Designing a nanobody against the PRC barrel domain of RimM

A binding site that mixes hydrophobic side chains, charges and backbone polar groups poses a chemical problem: a binder has to cover the greasy parts without leaving buried polar groups unpartnered. That is the task on the PRC barrel domain of ribosome maturation factor RimM from Staphylococcus aureus. Every structure here, and every gain, loss or tie, is computed rather than measured.

Target sequence: ENEFYYSDIIGCTVFDDQETPIGRVINIFETGANDVWVIKGSKEYLIPYIADVVKEVDVENKKIIITPMEGL

Starting nanobody: EVQLVESGGGLVQPGGSLRLSCAASGRIFFLPYMAWYRQAPGKGRELVAGIRVDGRTKYADSVKGRFTISRDNAKNTLYLQMNSLRPEDTAVYYCAAIANYWFSVDNDDPDDFDYWGQGTLVTVSS

Folding the sequences together gives this model.
């Protein structure tokens, strides 16, 4: 029940947990386990759509907040 | 943890072909980027080819047009089709993977990879 249409997510601006803009979602695809969001800013990032990573999705305001995970 | 196991190496004549495979197993959370590296005796590891989970690829100039990287995301398996092999391709080939989702595809530093396989030897000799 927290499903979103891809068209609602593509184009959203992505921020980290300190509200620093990271980029914009330009593509989404499936891997069999979870959706993966491609974010384009100064660099490209590939993030999994899972609760530990994606903190907030506000499709009305085109805003997404993620939590960066430090390298393990 | 993730384990990477390479296979498909061997002895082949110049001009020949080999297909390398790398099976990823264990607790696989997310593998946004996988790559093949190789290391000839007495040399450092060098990138051969890399592939993102979305299918976008890159190749070292020395292998473009001869090698093709691919992956099967459902099986978490990485492949390298090597054609027109040369003696200069002789090396141990390593499978590598990044599990950190905070990954930029513009950085091919070997130190950024979280997991490495044991390597499979490819020898190209007449």
């Amino acid at each position: 029940e927290n499903e979103f249409y891809y068209s609602d997510i593509i184009g959203c601006t992505v921020f980290d947990d300190q509200e620093t803009p990271i980029g914009r979602v330009i593509n989404i695809f499936e891997t069999g386990a979870n959706d993966v969001w491609v974010i384009k800013g100064s660099k490209e990032y590939l993030i999994p759509y899972i609760a530990d990573v994606v903190k907030e999705v506000d499709v009305e305001n085109k805003k997404i907040i993620i939590t960066p995970m430090e390298g393990l | 943890e993730v384990q990477l196991v390479e296979s498909g190496g061997g002895l082949v004549q110049p001009g020949g072909s080999l297909r390398l495979s790398c099976a990823a197993s264990g607790r696989i959370f997310f593998l946004p980027y996988m790559a093949w590296y190789r290391q000839a005796p007495g040399k450092g590891r060098e990138l051969v080819a890399g592939i993102r989970v979305d299918g976008r690829t890159k190749y070292a100039d020395s292998v473009k047009g001869r090698f093709t990287i691919s992956r099967d995301n459902a099986k978490n398996t990485l492949y390298l089709q090597m054609n027109s092999l040369r003696p200069e391709d002789t090396a141990v080939y390593y499978c590598a993977a990044i599990a950190n989702y905070w990954f930029s595809v513009d950085n091919d530093d070997p130190d950024d990879f979280d997991y490495w396989g044991q390597g499979t030897l490819v020898t190209v000799s007449s």

Numbering runs sequentially along each chain, not by an antibody scheme. Each step mutates the best design so far, called the template. The starting nanobody has no reliable modelled position on the target.

With Y101L installed in CDR3, the nanobody is predicted to be a roughly equivalent binder. Neither the tyrosine nor the smaller leucine gives a trustworthy complex, so there are no contacts to compare. The template stays.

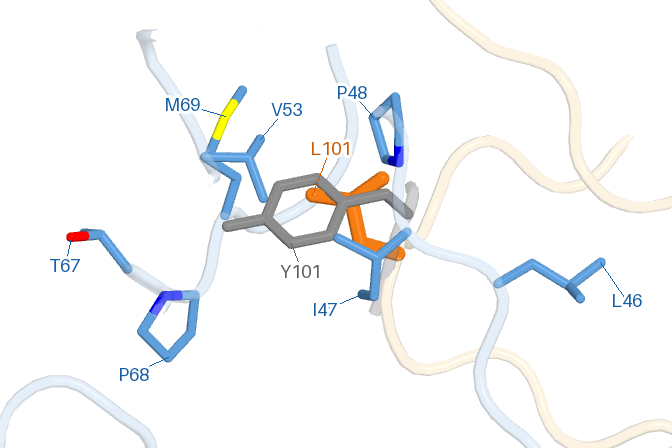
Y101L near target Ile47, Pro48 and Met69, with the old side chain gray, the new one orange and target residues blue. In every panel, a dashed line is a polar contact in that particular model; some don't hold up in repeat predictions, and the text doesn't count them.

Once Y101L and S104P are introduced together, predicted binding becomes slightly tighter. A defined complex appears, with binder Leu101 against target Ile47, Pro48, Val53 and Met69, and binder Pro104 against target Lys43 and Tyr45. Since leucine alone does little, proline seems to make the difference, perhaps by stiffening CDR3. Both enter the template.

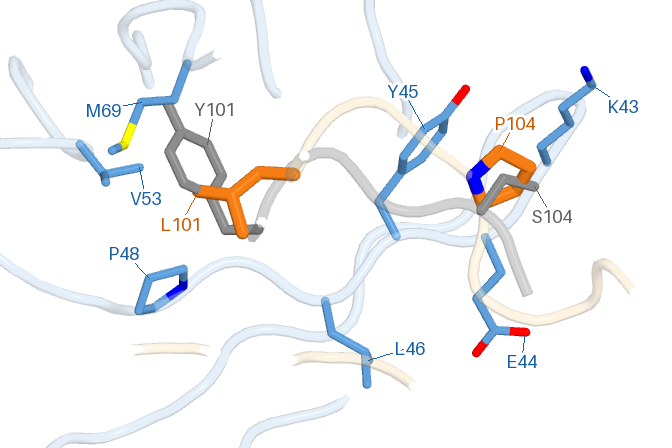
Y101L and S104P with target Lys43, Tyr45, Pro48 and Met69.

If we introduce V53L in CDR2 with A99R and N107S in CDR3, we see tighter predicted binding. Binder Leu53 keeps valine's contact with target Phe29. Arg99 touches target Leu72 as alanine did and adds a hydrogen bond to its backbone, while position 107 has no lasting contact either way. Binder Arg56 also gains a salt bridge to target Glu44. The credit cannot be divided, and all three mutations carry forward.

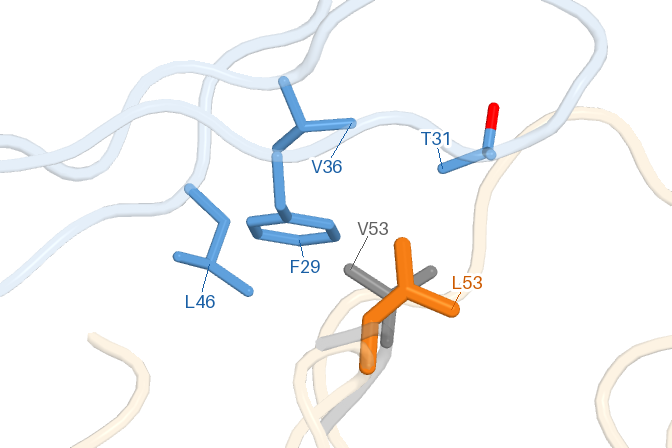
V53L beside target Phe29 and Thr31.

In the prediction, the P32T, R99N, W102M variant underperforms the template by a wide margin. In the template, CDR1 Pro32 rests on target Leu46, Arg99 bonds to target Leu72, and Trp102 covers target Asp16, Ile22 and Pro68. The variant cannot be placed reliably, and any of the three changes could be responsible.

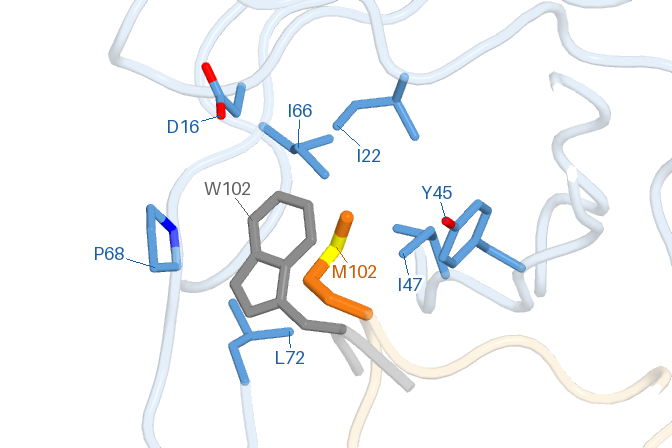
W102M near target Asp16, Ile22 and Pro68.

With P32W and V105W installed, we can expect a far inferior binder. Pro32 and Val105 both touch target Leu46 in the template, and Val105 also pairs its backbone with that of target Glu44. No credible complex remains, possibly because two indole rings are too bulky to lie so close to the strand.

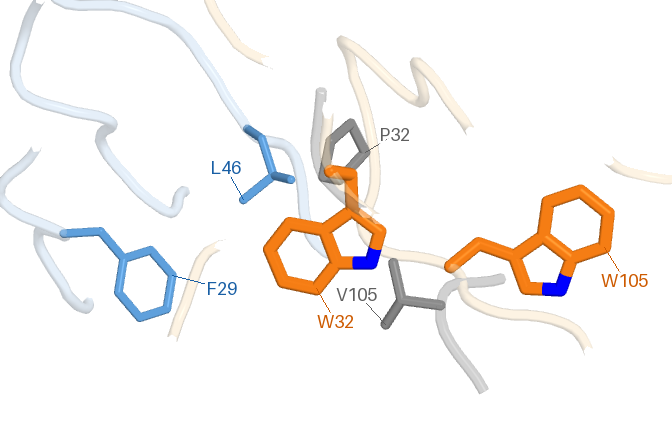
V105W and P32W near target Phe29 and Leu46, with the old binder overlaid on the new pose.

Once L53S is introduced, the nanobody becomes a much weaker binder in the model. Leu53 lies against target Phe29, whereas the serine variant has no dependable placement. This single mutation suggests that the aromatic ring needs a hydrophobic partner, which a small hydroxyl side chain cannot provide.

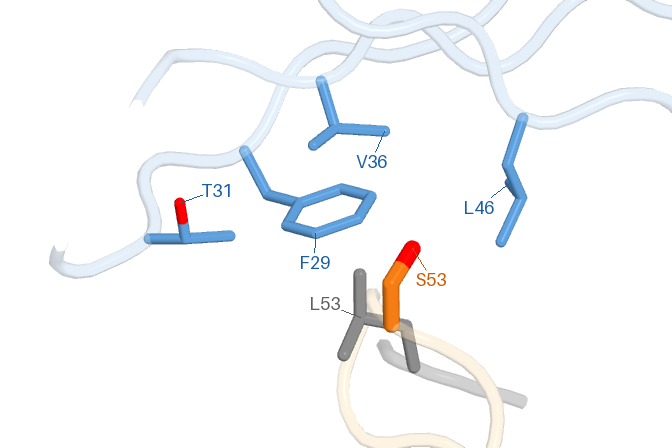
L53S beside target Phe29 and Thr31.

If we introduce W102L, we see looser predicted binding. Leucine keeps target Pro68 and reaches Ile66 but gives up Asp16 and Ile22. Binder Asp106 also loses its hold on target Lys43 and Glu44, although binder Phe29 gains contacts with target Pro48 and Gly71. The broad indole probably spans this patch better and helps seat the loop.

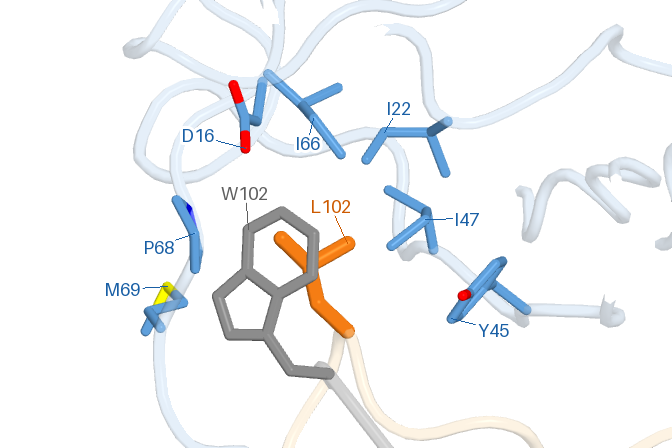
W102L among target Asp16, Ile22, Ile66 and Pro68.

The P104R variant's computed binding falls far below the template's. Proline's packing against target Lys43 and Tyr45 gives way to an uncertain placement. Arginine both frees the backbone and brings positive charge toward a lysine, and either could hurt.

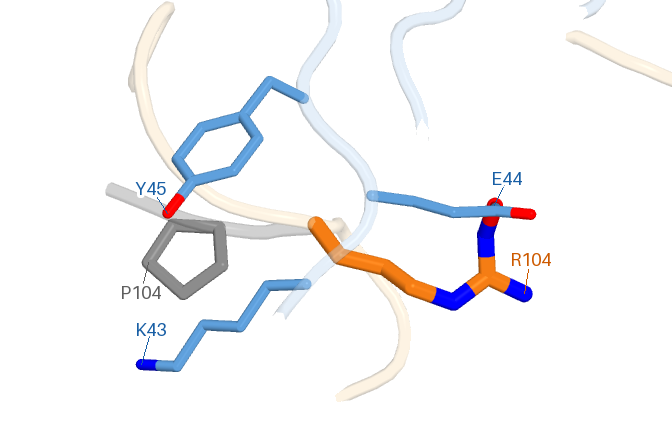
P104R beside target Lys43, Glu44 and Tyr45.

With L101Y and P104F installed, the model gives an inferior binder. The nanobody shifts on the target. Tyr101 only grazes target Leu46 and Leu72, where leucine sat against Pro48 and Val53, and Phe104 moves from target Lys43 and Tyr45 to Phe29, Val38, Glu44 and Leu46. Some new contacts form elsewhere, but binder Arg52 loses its salt bridge to target Glu44. The larger rings may not fit the original arrangement.

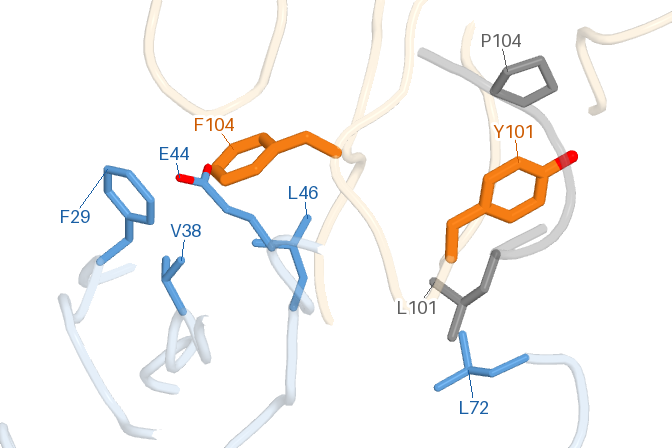
P104F and L101Y near target Phe29, Leu46 and Leu72, with the old binder overlaid on the new pose.

Once Y33K is introduced in CDR1, the nanobody is predicted to bind more tightly. Neither residue makes a persistent target contact, so direct interactions do not explain the gain. Binder Asp106 does acquire a salt bridge to target Lys40, which may reflect an indirect effect on CDR3. Lys33 joins the template.

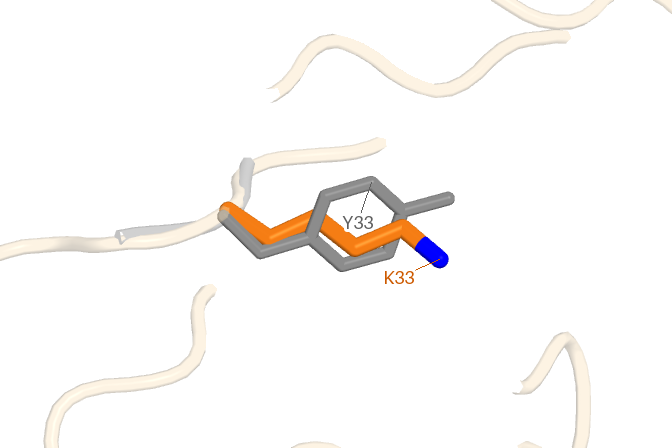
Y33K, with no target residue close enough to draw.

If we introduce R99L and P104S, predicted binding holds about steady. Leu99 merely brushes target Gly71 and Leu72, where arginine bonded to their backbone, and the salt bridge to target Lys40 goes. Ser104 keeps proline's packing and adds a hydrogen bond to the target Glu44 backbone, while binder Leu101 gains a backbone bond with target Met69. Gains and losses may cancel, and the template is unchanged.

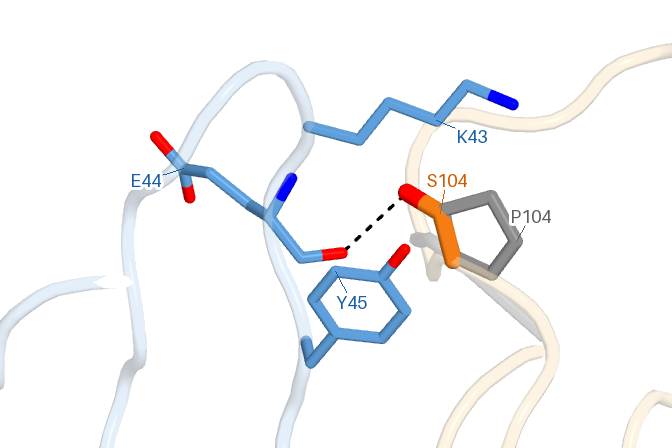
P104S beside target Lys43, Glu44 and Tyr45.

The R52K, L101M, V105H variant is computed to underperform the template severely. The original residues supply a salt bridge to target Glu44, packing on Pro48 and Pro68, and backbone pairing with Glu44, respectively. Although two of the swaps are conservative, no convincing complex survives, and the damage cannot be assigned to one mutation.

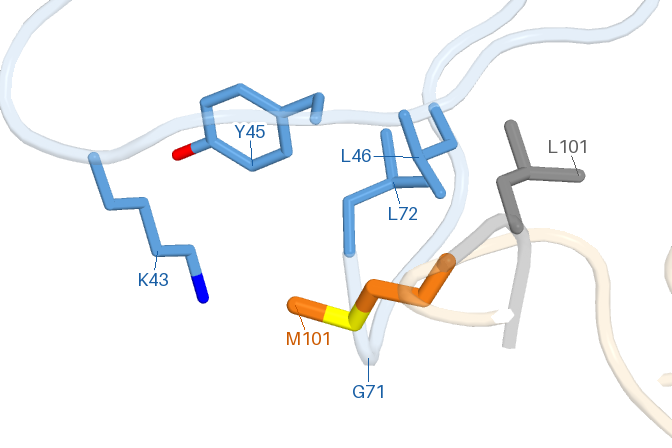
L101M near target Tyr45, Leu46 and Leu72, with the old binder overlaid on the new pose.

With P32R, L53F and R99S installed, the nanobody proves an inferior binder in the prediction. Arg32 still touches target Leu46, and Phe53 keeps target Phe29 and Thr31, but Ser99 loses the hydrogen bonds to target Gly71 and Leu72. That is the most visible loss, though putting a charge beside a leucine could also cost something.

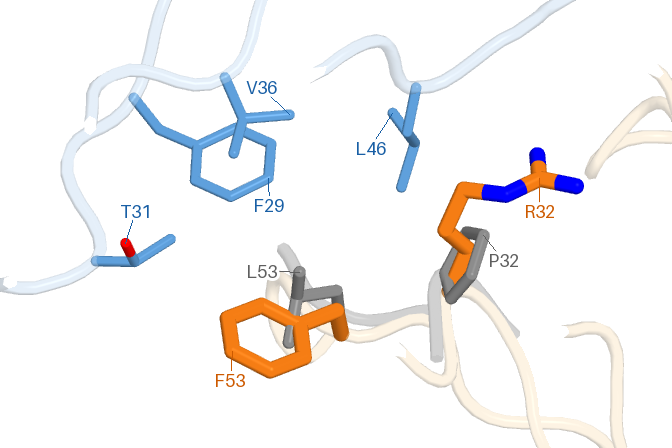
L53F and P32R with target Phe29, Thr31 and Leu46.

Once R99A, F103V and D106N are introduced, expected binding becomes weaker. Ala99 loses arginine's backbone contacts, and position 103 only skims target Tyr45 with either residue. Neutral Asn106 gives up the salt bridge to target Lys40 and the hydrogen bond to the Glu44 backbone. Removing polar links at both positions plausibly explains the drop.

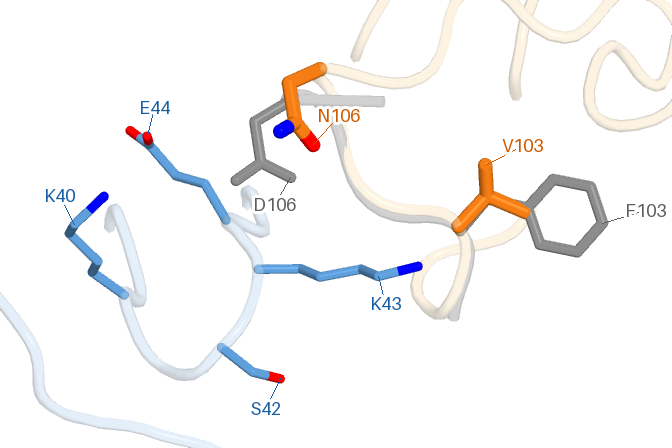
D106N and F103V with target Lys40, Lys43 and Glu44.

If we introduce F103W, the model shows looser binding. Tryptophan makes the same glancing contact with target Tyr45 as phenylalanine. Elsewhere, binder Phe29 gains a backbone bond to target Leu72, while Arg99 loses its own and Asp106 loses its bridge to target Lys40. The extra bulk may act by reshaping the loop.

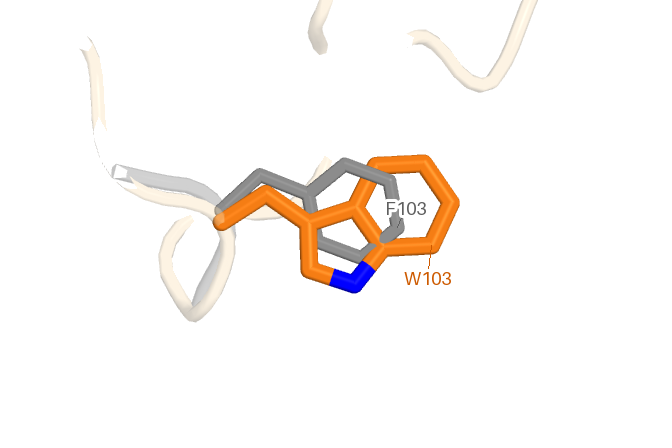
F103W, with no target residue close enough to draw.

On the Lys33 template, the P104R variant's predicted binding underperforms by a large margin. This time the complex is defined: arginine packs against target Lys43 and Tyr45 as proline did, but its charge lies close to that of Lys43. The salt bridge to target Lys40 also disappears, despite some added packing elsewhere. Since serine is tolerated here alongside R99L, charge or size seems a likelier culprit than the loss of proline's rigidity.

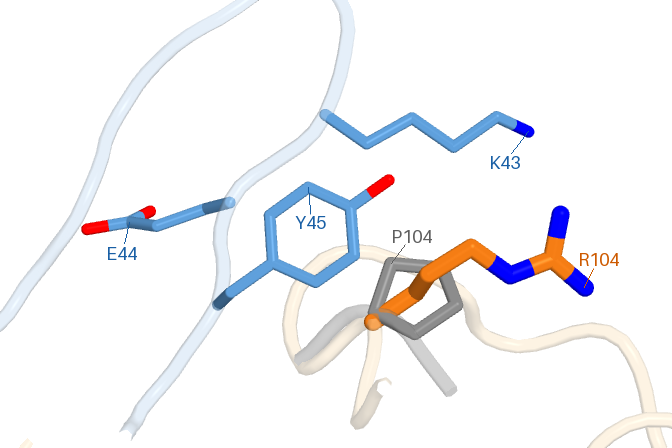
P104R with target Lys43, Glu44 and Tyr45.

The best design is the template from the Y33K step, carrying Y33K, V53L, A99R, Y101L, S104P and N107S. It is predicted to bind far better than the start, with moderate confidence in the modelled interface.

Final sequence: EVQLVESGGGLVQPGGSLRLSCAASGRIFFLPKMAWYRQAPGKGRELVAGIRLDGRTKYADSVKGRFTISRDNAKNTLYLQMNSLRPEDTAVYYCAAIRNLWFPVDSDDPDDFDYWGQGTLVTVSS

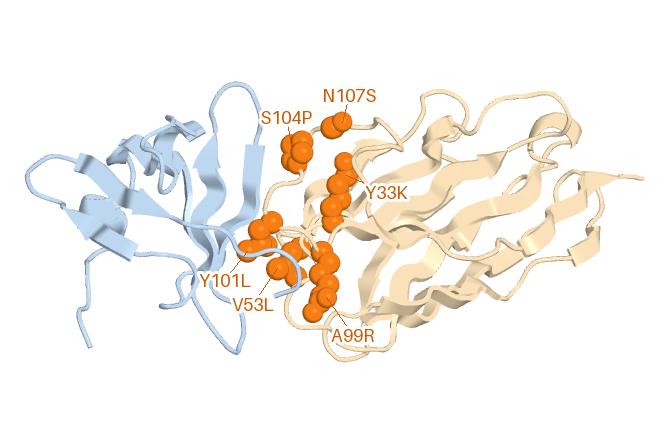
The final complex, with the target pale blue, the binder pale orange and side chains that differ from the start as orange spheres.

The predictions favor a CDR3 laid along target Lys43 to Leu46, with a compact residue such as proline at binder position 104 and Val105 pairing its backbone with target Glu44. Around this they favor hydrophobic cover: Leu101 on target Pro48 and Pro68, a broad Trp102 on target Ile22 and Pro68, and Leu53 on target Phe29 and Thr31. In CDR1, binder Phe29, Phe30 and Pro32 extend that cover, though their individual worth is untested.

The favored polar links run from binder Arg52 and Arg56 to target Glu44, from Asp106 to target Lys40, and from Arg99 to the target backbone at Gly71 and Leu72, although Arg99 can give way to leucine when P104S accompanies it. Lys33 and Phe103 are preferred despite little direct contact. The predictions argue against arginine at binder position 104, serine at 53, leucine at 102 and tryptophan at 103, and against paired aromatic replacements at 32 and 105 or at 101 and 104.